# Side chains at an antibody interface with acylphosphatase

Our target was a bacterial acylphosphatase: MRCFVAGKVQGVWYRASAKKEAVRLGISGWARNLKDGRVEIFACGDVDKLDLFYAWIKKGPHLARVQEHSREDLPWQDYQGFDSF

We began with this antibody Fv, its heavy (HC) and light (LC) chains each numbered sequentially: VH: QVQLVESGGGVVRPGRSLRLSCAASGFTSIKAEINWVRQAPGKGLEWVAYIFVPINEIYYRDSVKGRFTISRDDSKNTLYLQMNSLRTEDTAVYYCARESQLDGSPPEDEDDEEVWGLGTTVTVSS VL: DIVMTQSPLSLSVTPGEPASISCRSSQSLLNIQGKSMLDWYLQKPGHSPQLLIYLASNRYSGVPDRFSGSGSGTEYTLKISRVEAEDVGVYYCMQNFEHPYTFGQGTKLEIK

Predicted starting complex, target first:
């Protein structure tokens, strides 16, 4: 799963909170800030857990304001841990 | 602590090849945004190439496209810059640098640190 | 490619006096979130470049507060309020708005 979020999503601990939520759900992957102000999220895990994670992704932490979001399902890829970039 | 060490520089004739290494050590992996930047003797800085390692997203400056190739060895925590068909204008000190994604949030550990290697010298001359 | 133009290219300053370096881009560096994608670097003699300022105006960790950045769009300025001997080197602006990233020509700062 590869996701993009736009809005008030940088400078609000979005990547740190995404890592915390991913660990709670047993999801591996990463989140990075894009230079255009969006956050990109890559996530690997069980389909049910990915659906729960995407529900969180659409909301973000309490300081965030997600105005736009998108999800693209991808073929399975191995990744270890959850990184912020 | 994140450290980057370049190696593989040397003196070669035009048309030859060299492979530069960028080895990450300490806490961090090469799984990041990494840039190659060069500096010709007495000249300014020139961006050469970029990789976002997790998805193999790669860009090259036009003057090296088709001649230079980034590759990686995850088991050695090392990136490579394969430089083919070298020209005299490729003569420079080559740096690898980890790009930080700073946005005004407090940094998480070392992920937000800007890291540059010490450089490795490439001389292309007849 | 975005052309970055620095002025002046060379600057000689008496210790304790201020310095100002300009950087102009051939197009706006503002992203859709209103952030100016411009960094300032210092390369001290014999060393690798080091980040001073990111996003036009934010000081990188450990950078003294005598360094400040300002500007938006296509016009940017680095100021040093009181130049010290350790500030000698070449200053570069760089855009990371789009690939290829591009640097200004550099401004050499020397002590008078």
């Amino acid at each position: 799963m590869r996701c993009f979020v736009a809005g008030k999503v940088q400078g609000v601990w979005y990547r740190a909170s995404a890592k915390k939520e991913a660990v709670r759900l047993g999801i591996s992957g990463w989140a990075r800030n894009l230079k255009d102000g969006r956050v990109e999220i890559f996530a690997c895990g069980d389909v049910d857990k990915l659906d729960l994670f995407y529900a969180w992704i659409k909301k973000g932490p309490h300081l965030a304001r997600v105005q736009e979001h998108s999800r693209e399902d991808l073929p399975w890829q191995d990744y270890q841990g959850f990184d912020s970039f | 602590q994140v450290q980057l060490v370049e190696s593989g520089g040397g003196v070669v004739r035009p048309g030859r090849s060299l492979r530069l290494s960028c080895a990450a050590s300490g806490f961090t992996s090469i799984k990041a945004e990494i840039n190659w930047v060069r500096q010709a003797p007495g000249k300014g800085l020139e961006w050469v190439a970029y990789i976002f390692v997790p998805i193999n997203e790669i860009y090259y400056r036009d003057s090296v496209k088709g001649r230079f190739t980034i590759s990686r060895d995850d088991s050695k925590n090392t990136l490579y810059l394969q430089m083919n068909s070298l020209r005299t204008e490729d003569t420079a000190v080559y740096y690898c640098a980890r790009e930080s994604q700073l946005d005004g949030s407090p940094p998480e550990d070392e992920d937000d640190e800007e890291v540059w290697g010490l450089g490795t010298t490439v001389t292309v001359s007849s | 490619d975005i052309v970055m133009t620095q002025s002046p290219l060379s600057l000689s300053v008496t210790p304790g006096e201020p310095a100002s370096i300009s950087c102009r881009s051939s197009q706006s560096l503002l992203n859709i979130q209103g952030k100016s994608m411009l960094d300032w670097y210092l390369q001290k003699p014999g060393h690798s470049p080091q980040l001073l300022i990111y996003l036009a105006s934010n000081r990188y960790s450990g950078v003294p507060d005598r360094f400040s950045g300002s500007g938006s769009g296509t016009e940017y300025t680095l100021k040093i309020s009181r130049v010290e001997a350790e500030d000698v080197g070449v200053y570069y602006c760089m855009q990371n708005f789009e690939h290829p990233y591009t640097f200004g020509q550099g401004t050499k700062l020397e002590i008078k």

All the structures and binding effects described here came from computation, and none was measured.

## The heavy-chain loops

Our first variant, HC D103N in CDR-H3, was predicted to impair binding. The aspartate had rested against target Q10 and G11, hydrogen-bonded to N33 and the G11 backbone, and formed a salt bridge with R15. Asparagine is similar in shape but neutral, so charge may have mattered, although the variant could not be placed reliably enough to check. The starting design remained the template, the best design so far and the base for the next variant.

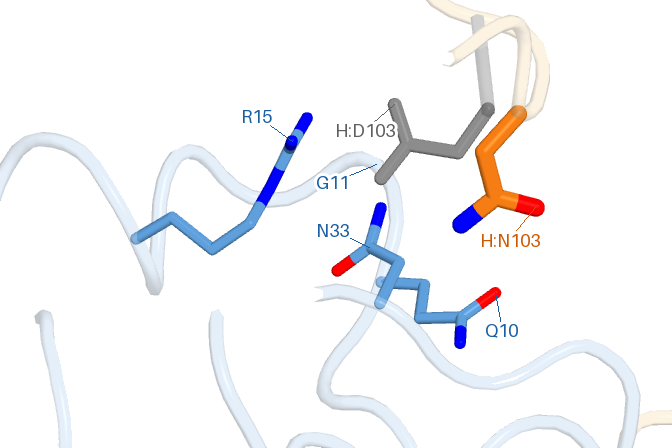
HC D103N beside target Q10, G11, R15 and N33, with the old side chain gray, the new one orange and target residues blue. Dashes in these pictures mark polar contacts in a single prediction; the discussion ignores those that don't recur across predictions.

In CDR-H1, HC K31W left predicted binding about the same. The lysine had only grazed target Y79 and F85, and the tryptophan found no lasting partner, though LC I32 gained contact with target D36. Having aromatic neighbors was evidently not enough to make a large ring useful, and the lysine stayed.

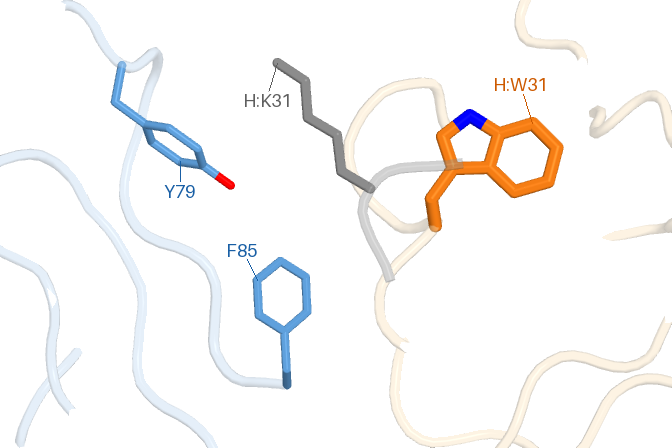
HC K31W with target Y79 and F85.

Predicted binding was impaired by HC F52Q in CDR-H2. The phenylalanine had lain against target W30, R32 and F85, whose rings and flat guanidinium group suit an aromatic partner. A flexible, polar glutamine probably covered that surface poorly, but there was no dependable model of the complex to confirm it.

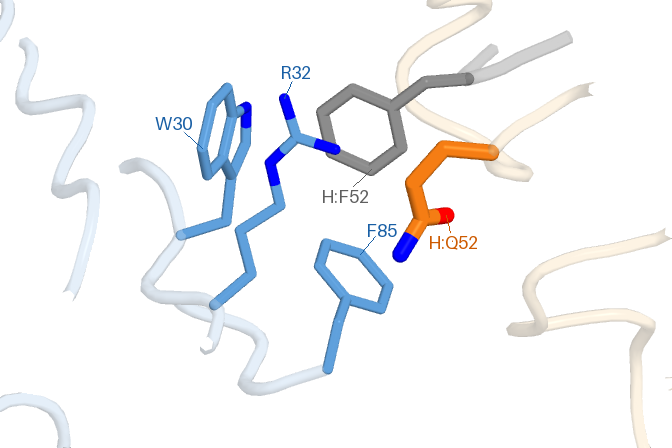
HC F52Q with target W30, R32 and F85.

## The light chain beside target K35

LC M37Q, in CDR-L1, was predicted to improve binding. Both side chains leaned on target K35, and the differences appeared nearby. LC I32 gained packing and a backbone-to-backbone hydrogen bond with target D36, and LC Q33 bonded to the target G37 backbone, while LC Y101 lost its hold on K35. A polar amide may have helped CDR-L1 settle against this polar loop. This variant became the template.

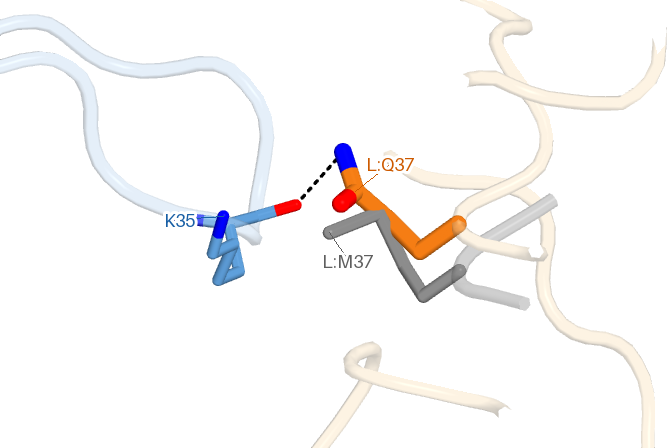
LC M37Q with target K35.

## CDR-H3 and CDR-H1

Together, HC A32G in CDR-H1 and HC D111Y in CDR-H3 improved predicted binding. HC position 32 merely brushed target F85 before and after. HC D111 had lacked a stable contact, whereas the tyrosine lay against target D83 and F85. Replacing a negative charge with a ring near an acidic and an aromatic residue made chemical sense, but neither substitution was tested alone. Both entered the template.

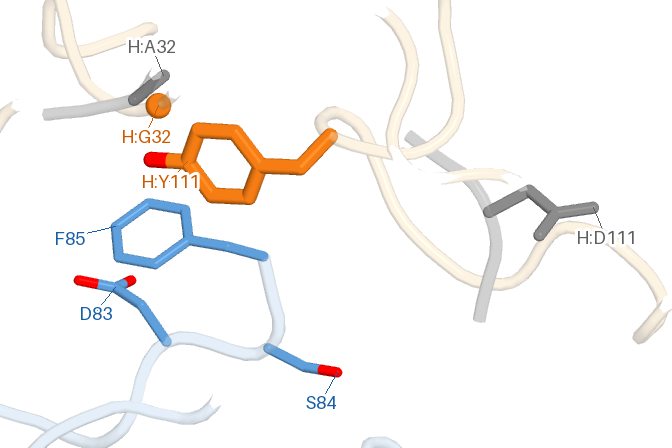
HC D111Y and HC A32G with target D83, S84 and F85, the old binder superimposed on the new pose.

The CDR-H3 pair HC D103H and HC Y111I was predicted to impair binding. Histidine touched target N33 and K35 without the aspartate's hydrogen bonds or salt bridge, and isoleucine lost the tyrosine's contacts with target D83 and F85. New salt bridges, from HC E33 to target R32 and from HC E108 to target R15, apparently did not compensate.

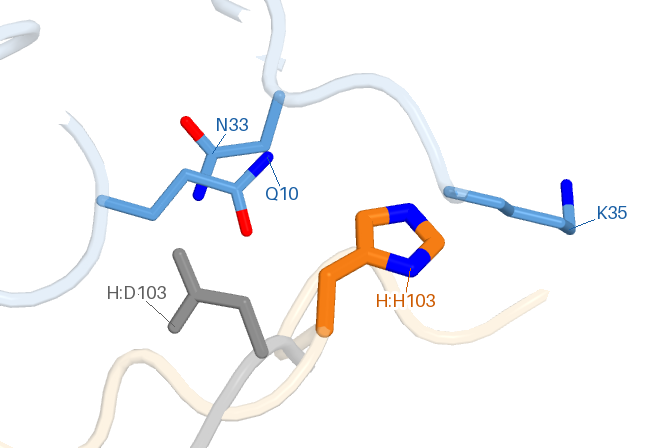
HC D103H with target Q10, N33 and K35, the old binder superimposed on the new pose.

In the same loop, HC D103W with HC P106L impaired modelled binding. Leucine met target W13 just as proline had. Tryptophan hydrogen-bonded to target Q10 and reached G37, but gave up the links to G11, R15 and N33. Elsewhere, HC Y111 parted from target D83, and LC Q37 lost a bond to the target K35 backbone. Losing the aspartate's polar network seemed the likelier cause, though the proline's stiffness could also have mattered.

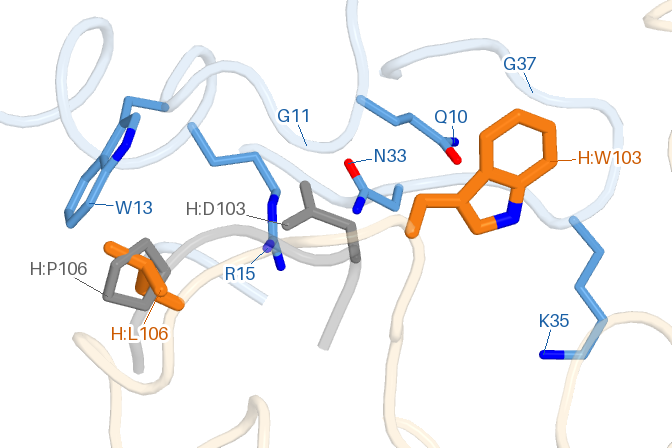
HC D103W and HC P106L with target Q10, G11, W13, R15, N33 and G37.

HC E33S, in CDR-H1, made little difference to predicted binding. The glutamate had formed a salt bridge with target K35 in the starting design, but hardly reached it in this template, so there was perhaps little to lose. Serine made no lasting contact, and LC Q37 lost its bond to the target K35 backbone. The template kept its glutamate.

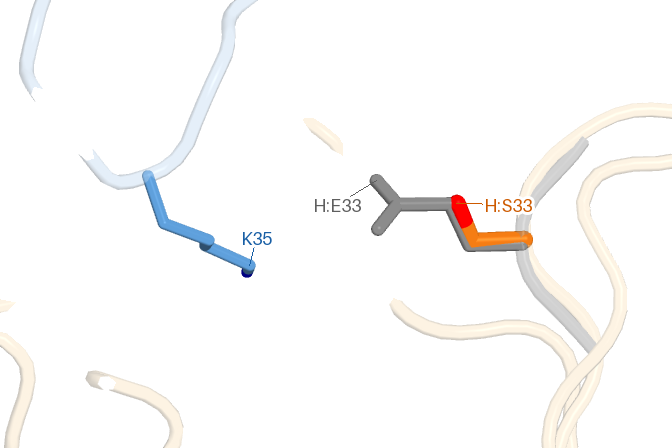
HC E33S with target K35.

## CDR-H2 against target W30 and R32

Combining HC P54V and HC E57T in CDR-H2 was predicted to impair binding. Valine kept the proline's contacts with target W30 and F85 but not Y79, and the short, neutral threonine lost the salt bridge to target R32. Either loss could have been responsible. Gains in CDR-H3, including salt bridges to target K19 and R15, did not rescue the variant.

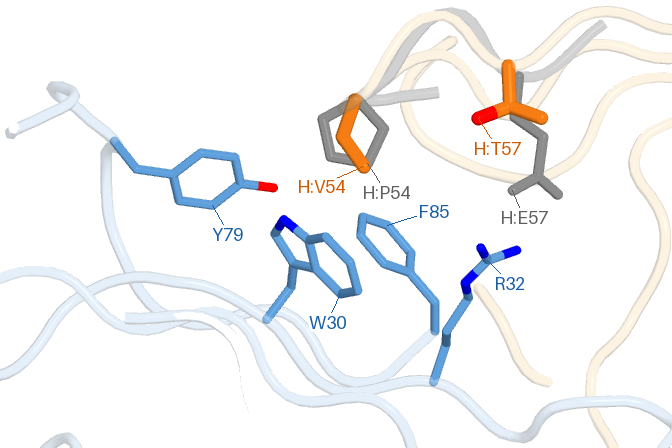
HC P54V and HC E57T with target W30, R32, Y79 and F85.

With HC F52W in CDR-H2 and HC E99Y in CDR-H3, predicted binding was also impaired. Tryptophan still met target R32 and F85, but both it and HC P54 were out of contact with target W30. Tyrosine gave up the glutamate's salt bridge to target K35, and LC N31 and LC Q37 lost contacts with that lysine too. Both patches were disturbed, so we could not blame either substitution alone.

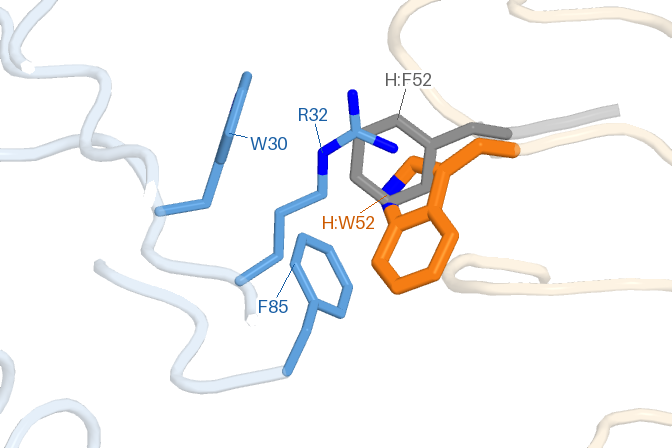
HC F52W with target W30, R32 and F85.

## CDR-L1 and the heavy-chain loops

HC Y111N in CDR-H3, paired with LC Q33N in CDR-L1, left predicted binding essentially unchanged. HC N111 kept contact with target F85 but not D83. LC N33 stayed against target G37 and added a bond to its backbone, while HC D109 gained a salt bridge to target K19. Both substitutions may have been harmless, or their effects may have cancelled. Neither was kept.

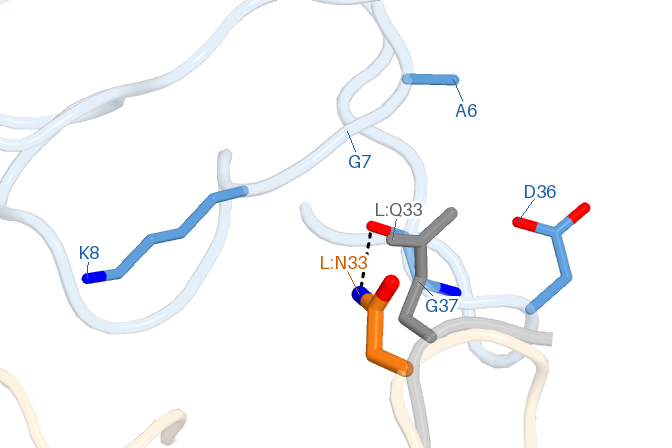
LC Q33N with target G7, K8, D36 and G37.

When LC Q33N came instead with HC G32V in CDR-H1, the pair was predicted to impair binding severely. Valine pressed on target F85, which glycine had only skimmed, and LC N33 hydrogen-bonded to target Q10 and the G37 backbone. Meanwhile, HC K31 lost a salt bridge to target D83, HC D103 its packing on target Q10, and LC N31 its bond to the target K35 backbone. Since LC Q33N had been tolerated in the previous pairing, the likelier cause was the branched valine, which may have displaced the loop.

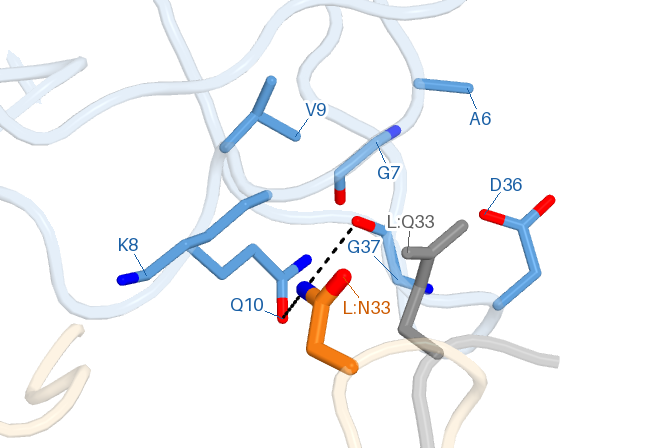
LC Q33N with target G7, Q10, D36 and G37.

HC D103T in CDR-H3 with LC I32R in CDR-L1 impaired computed binding. Threonine touched target Q10 and N33 but made none of the aspartate's polar bonds, and CDR-H3 also lost contacts with target W13 and D83. Arginine met target D36 more fully than isoleucine had, yet brought its positive charge close to target R38. Lost bonds and repulsion could both have contributed.

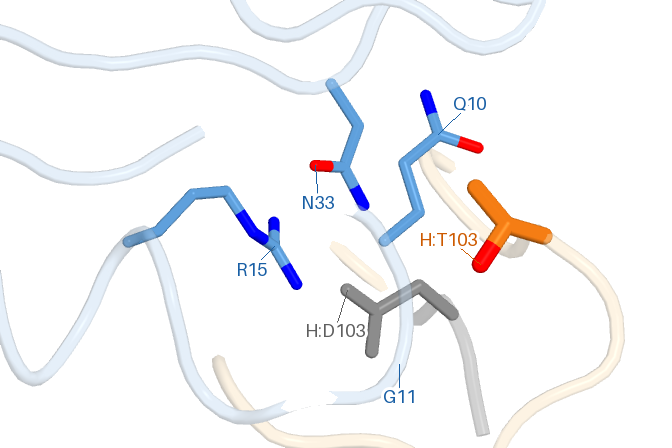
HC D103T with target Q10, G11, R15 and N33.

No clear change in binding was predicted for HC S105F in CDR-H3 with LC Q33H. Serine had hydrogen-bonded to the backbone of target V12 and W13; phenylalanine dropped those bonds, stayed against W13 and reached G11. Histidine kept contact with target G37, bonded to its backbone and touched Q10. With mixed gains and losses elsewhere, this looked like an even trade, and the template stood.

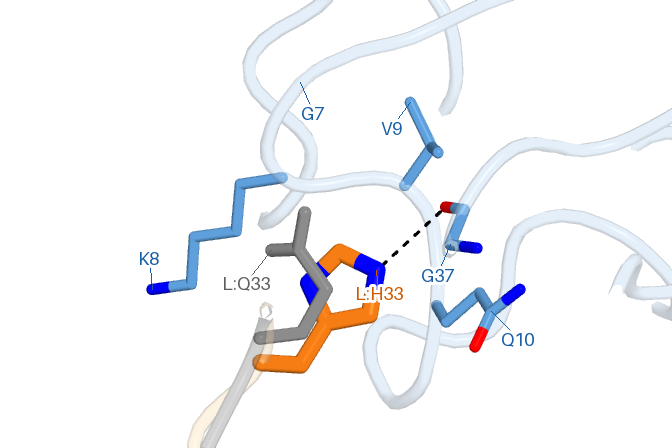
LC Q33H with target G7, Q10 and G37, the old binder superimposed on the new pose.

## CDR-H3 around target N33

HC Q101N and HC D109S, both in CDR-H3, were predicted to improve binding. The glutamine had touched target F85 and bonded through its own backbone to R15. The shorter asparagine instead nestled against target N33, hydrogen-bonding with it and with K35. HC D109 had scarcely reached target K19 and S84, whereas serine lay against S84 and bonded to its backbone.

Nearby, HC E33 and HC Y50 gained polar contacts with target R32, although HC D103 lost its salt bridge to target R15. Compact polar side chains seemed to fit well here, but their separate contributions remained unknown. Both joined the template.

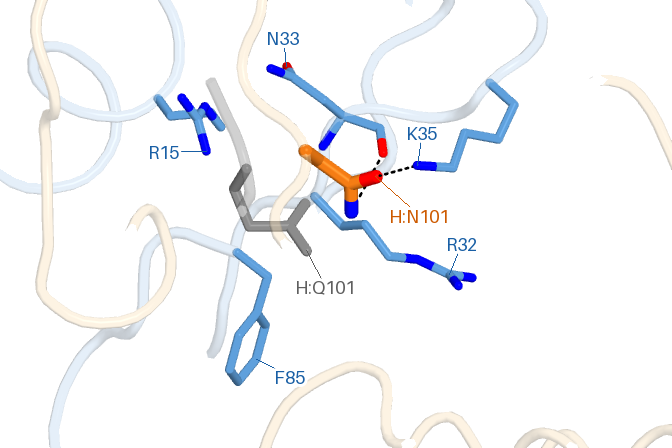
HC Q101N with target R15, R32, N33, K35 and F85.

On this template, HC D103T with LC Q33L impaired predicted binding. Leucine sat against target G37 as glutamine had. Threonine only grazed target Q10, G11 and N33, losing the aspartate's hydrogen bonds, and HC P106 left target W13. This template's HC D103 already lacked the salt bridge, which suggested that its hydrogen bonding and fit mattered in their own right, though the leucine could not be ruled out.

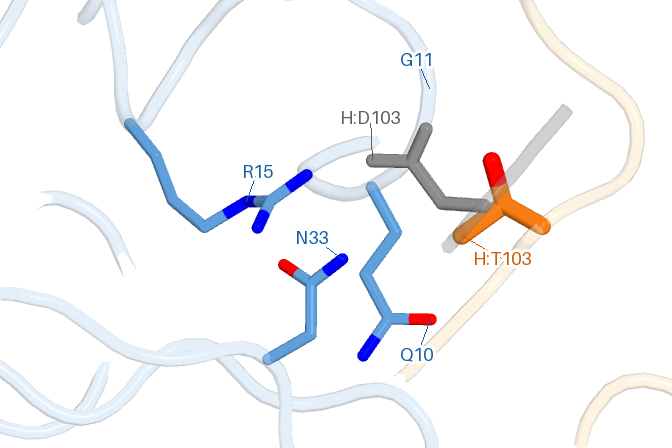
HC D103T with target Q10, G11, R15 and N33.

On its own, HC N101Y was predicted to impair binding. Tyrosine spread across target Q10, N33 and K35 and hydrogen-bonded to Q10, but gave up the asparagine's bonds with N33 and K35. HC E33 switched its salt bridge from target R32 to K35, and HC S109 lost its packing on target S84. Broader coverage seemed a poor exchange for those close hydrogen bonds, and the asparagine stayed.

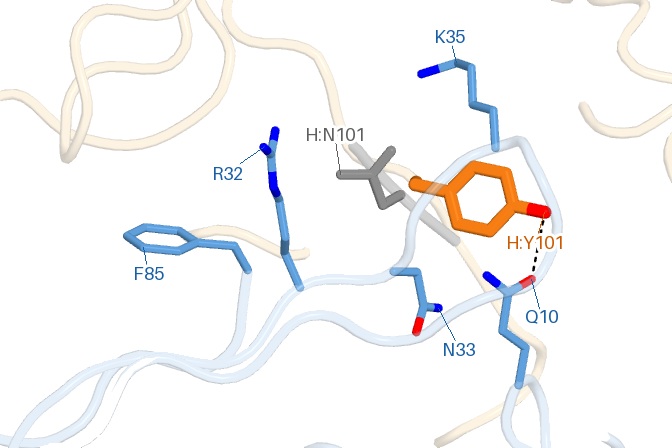
HC N101Y with target Q10, R32, N33, K35 and F85.

## The whole interface

The best design overall carried LC M37Q together with HC A32G, HC Q101N, HC D109S and HC D111Y. It was predicted to bind far better than the start, with moderate confidence in its modelled interface.

Its sequence was: VH: QVQLVESGGGVVRPGRSLRLSCAASGFTSIKGEINWVRQAPGKGLEWVAYIFVPINEIYYRDSVKGRFTISRDDSKNTLYLQMNSLRTEDTAVYYCARESNLDGSPPESEYDEEVWGLGTTVTVSS VL: DIVMTQSPLSLSVTPGEPASISCRSSQSLLNIQGKSQLDWYLQKPGHSPQLLIYLASNRYSGVPDRFSGSGSGTEYTLKISRVEAEDVGVYYCMQNFEHPYTFGQGTKLEIK

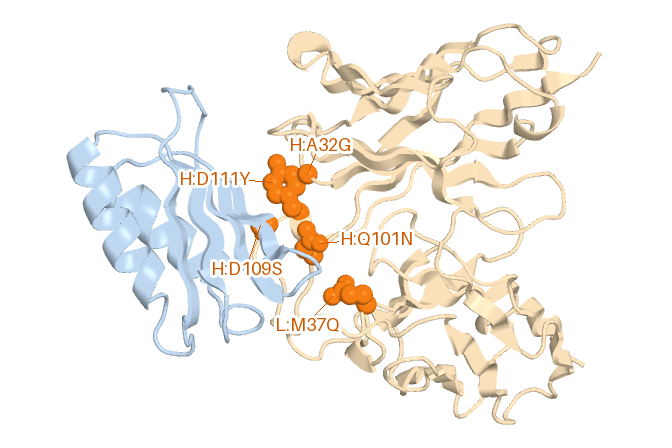
The final complex, with the target pale blue, the binder pale orange and side chains that differ from the start as orange spheres.

So what did this target want from a binder? At target W30, R32 and F85, the predictions favored the aromatic ring of HC F52, with HC P54 packing alongside. They also favored acidic partners for the target's basic residues, HC E57 for R32 and HC E99 for K35, although each was changed only as part of a pair.

Around target Q10, G11, N33 and K35, they favored polar side chains able to hydrogen-bond: aspartate at HC 103, asparagine at HC 101 and glutamine at LC 37. Every variant that replaced HC D103 ranked lower. Beside target D83 to F85, the favored combination was glycine at HC 32, serine at HC 109 and tyrosine at HC 111, though asparagine at HC 111 was tolerated in one pairing.

The predictions argued against glutamine at HC 52 and a bulky ring at HC 101. Less directly, they warned against a branched residue at HC 32 and a positive charge near target R38. Extra bulk alone was no reliable gain, so they favored preserving the aromatic patch and the polar network before reaching for more surface.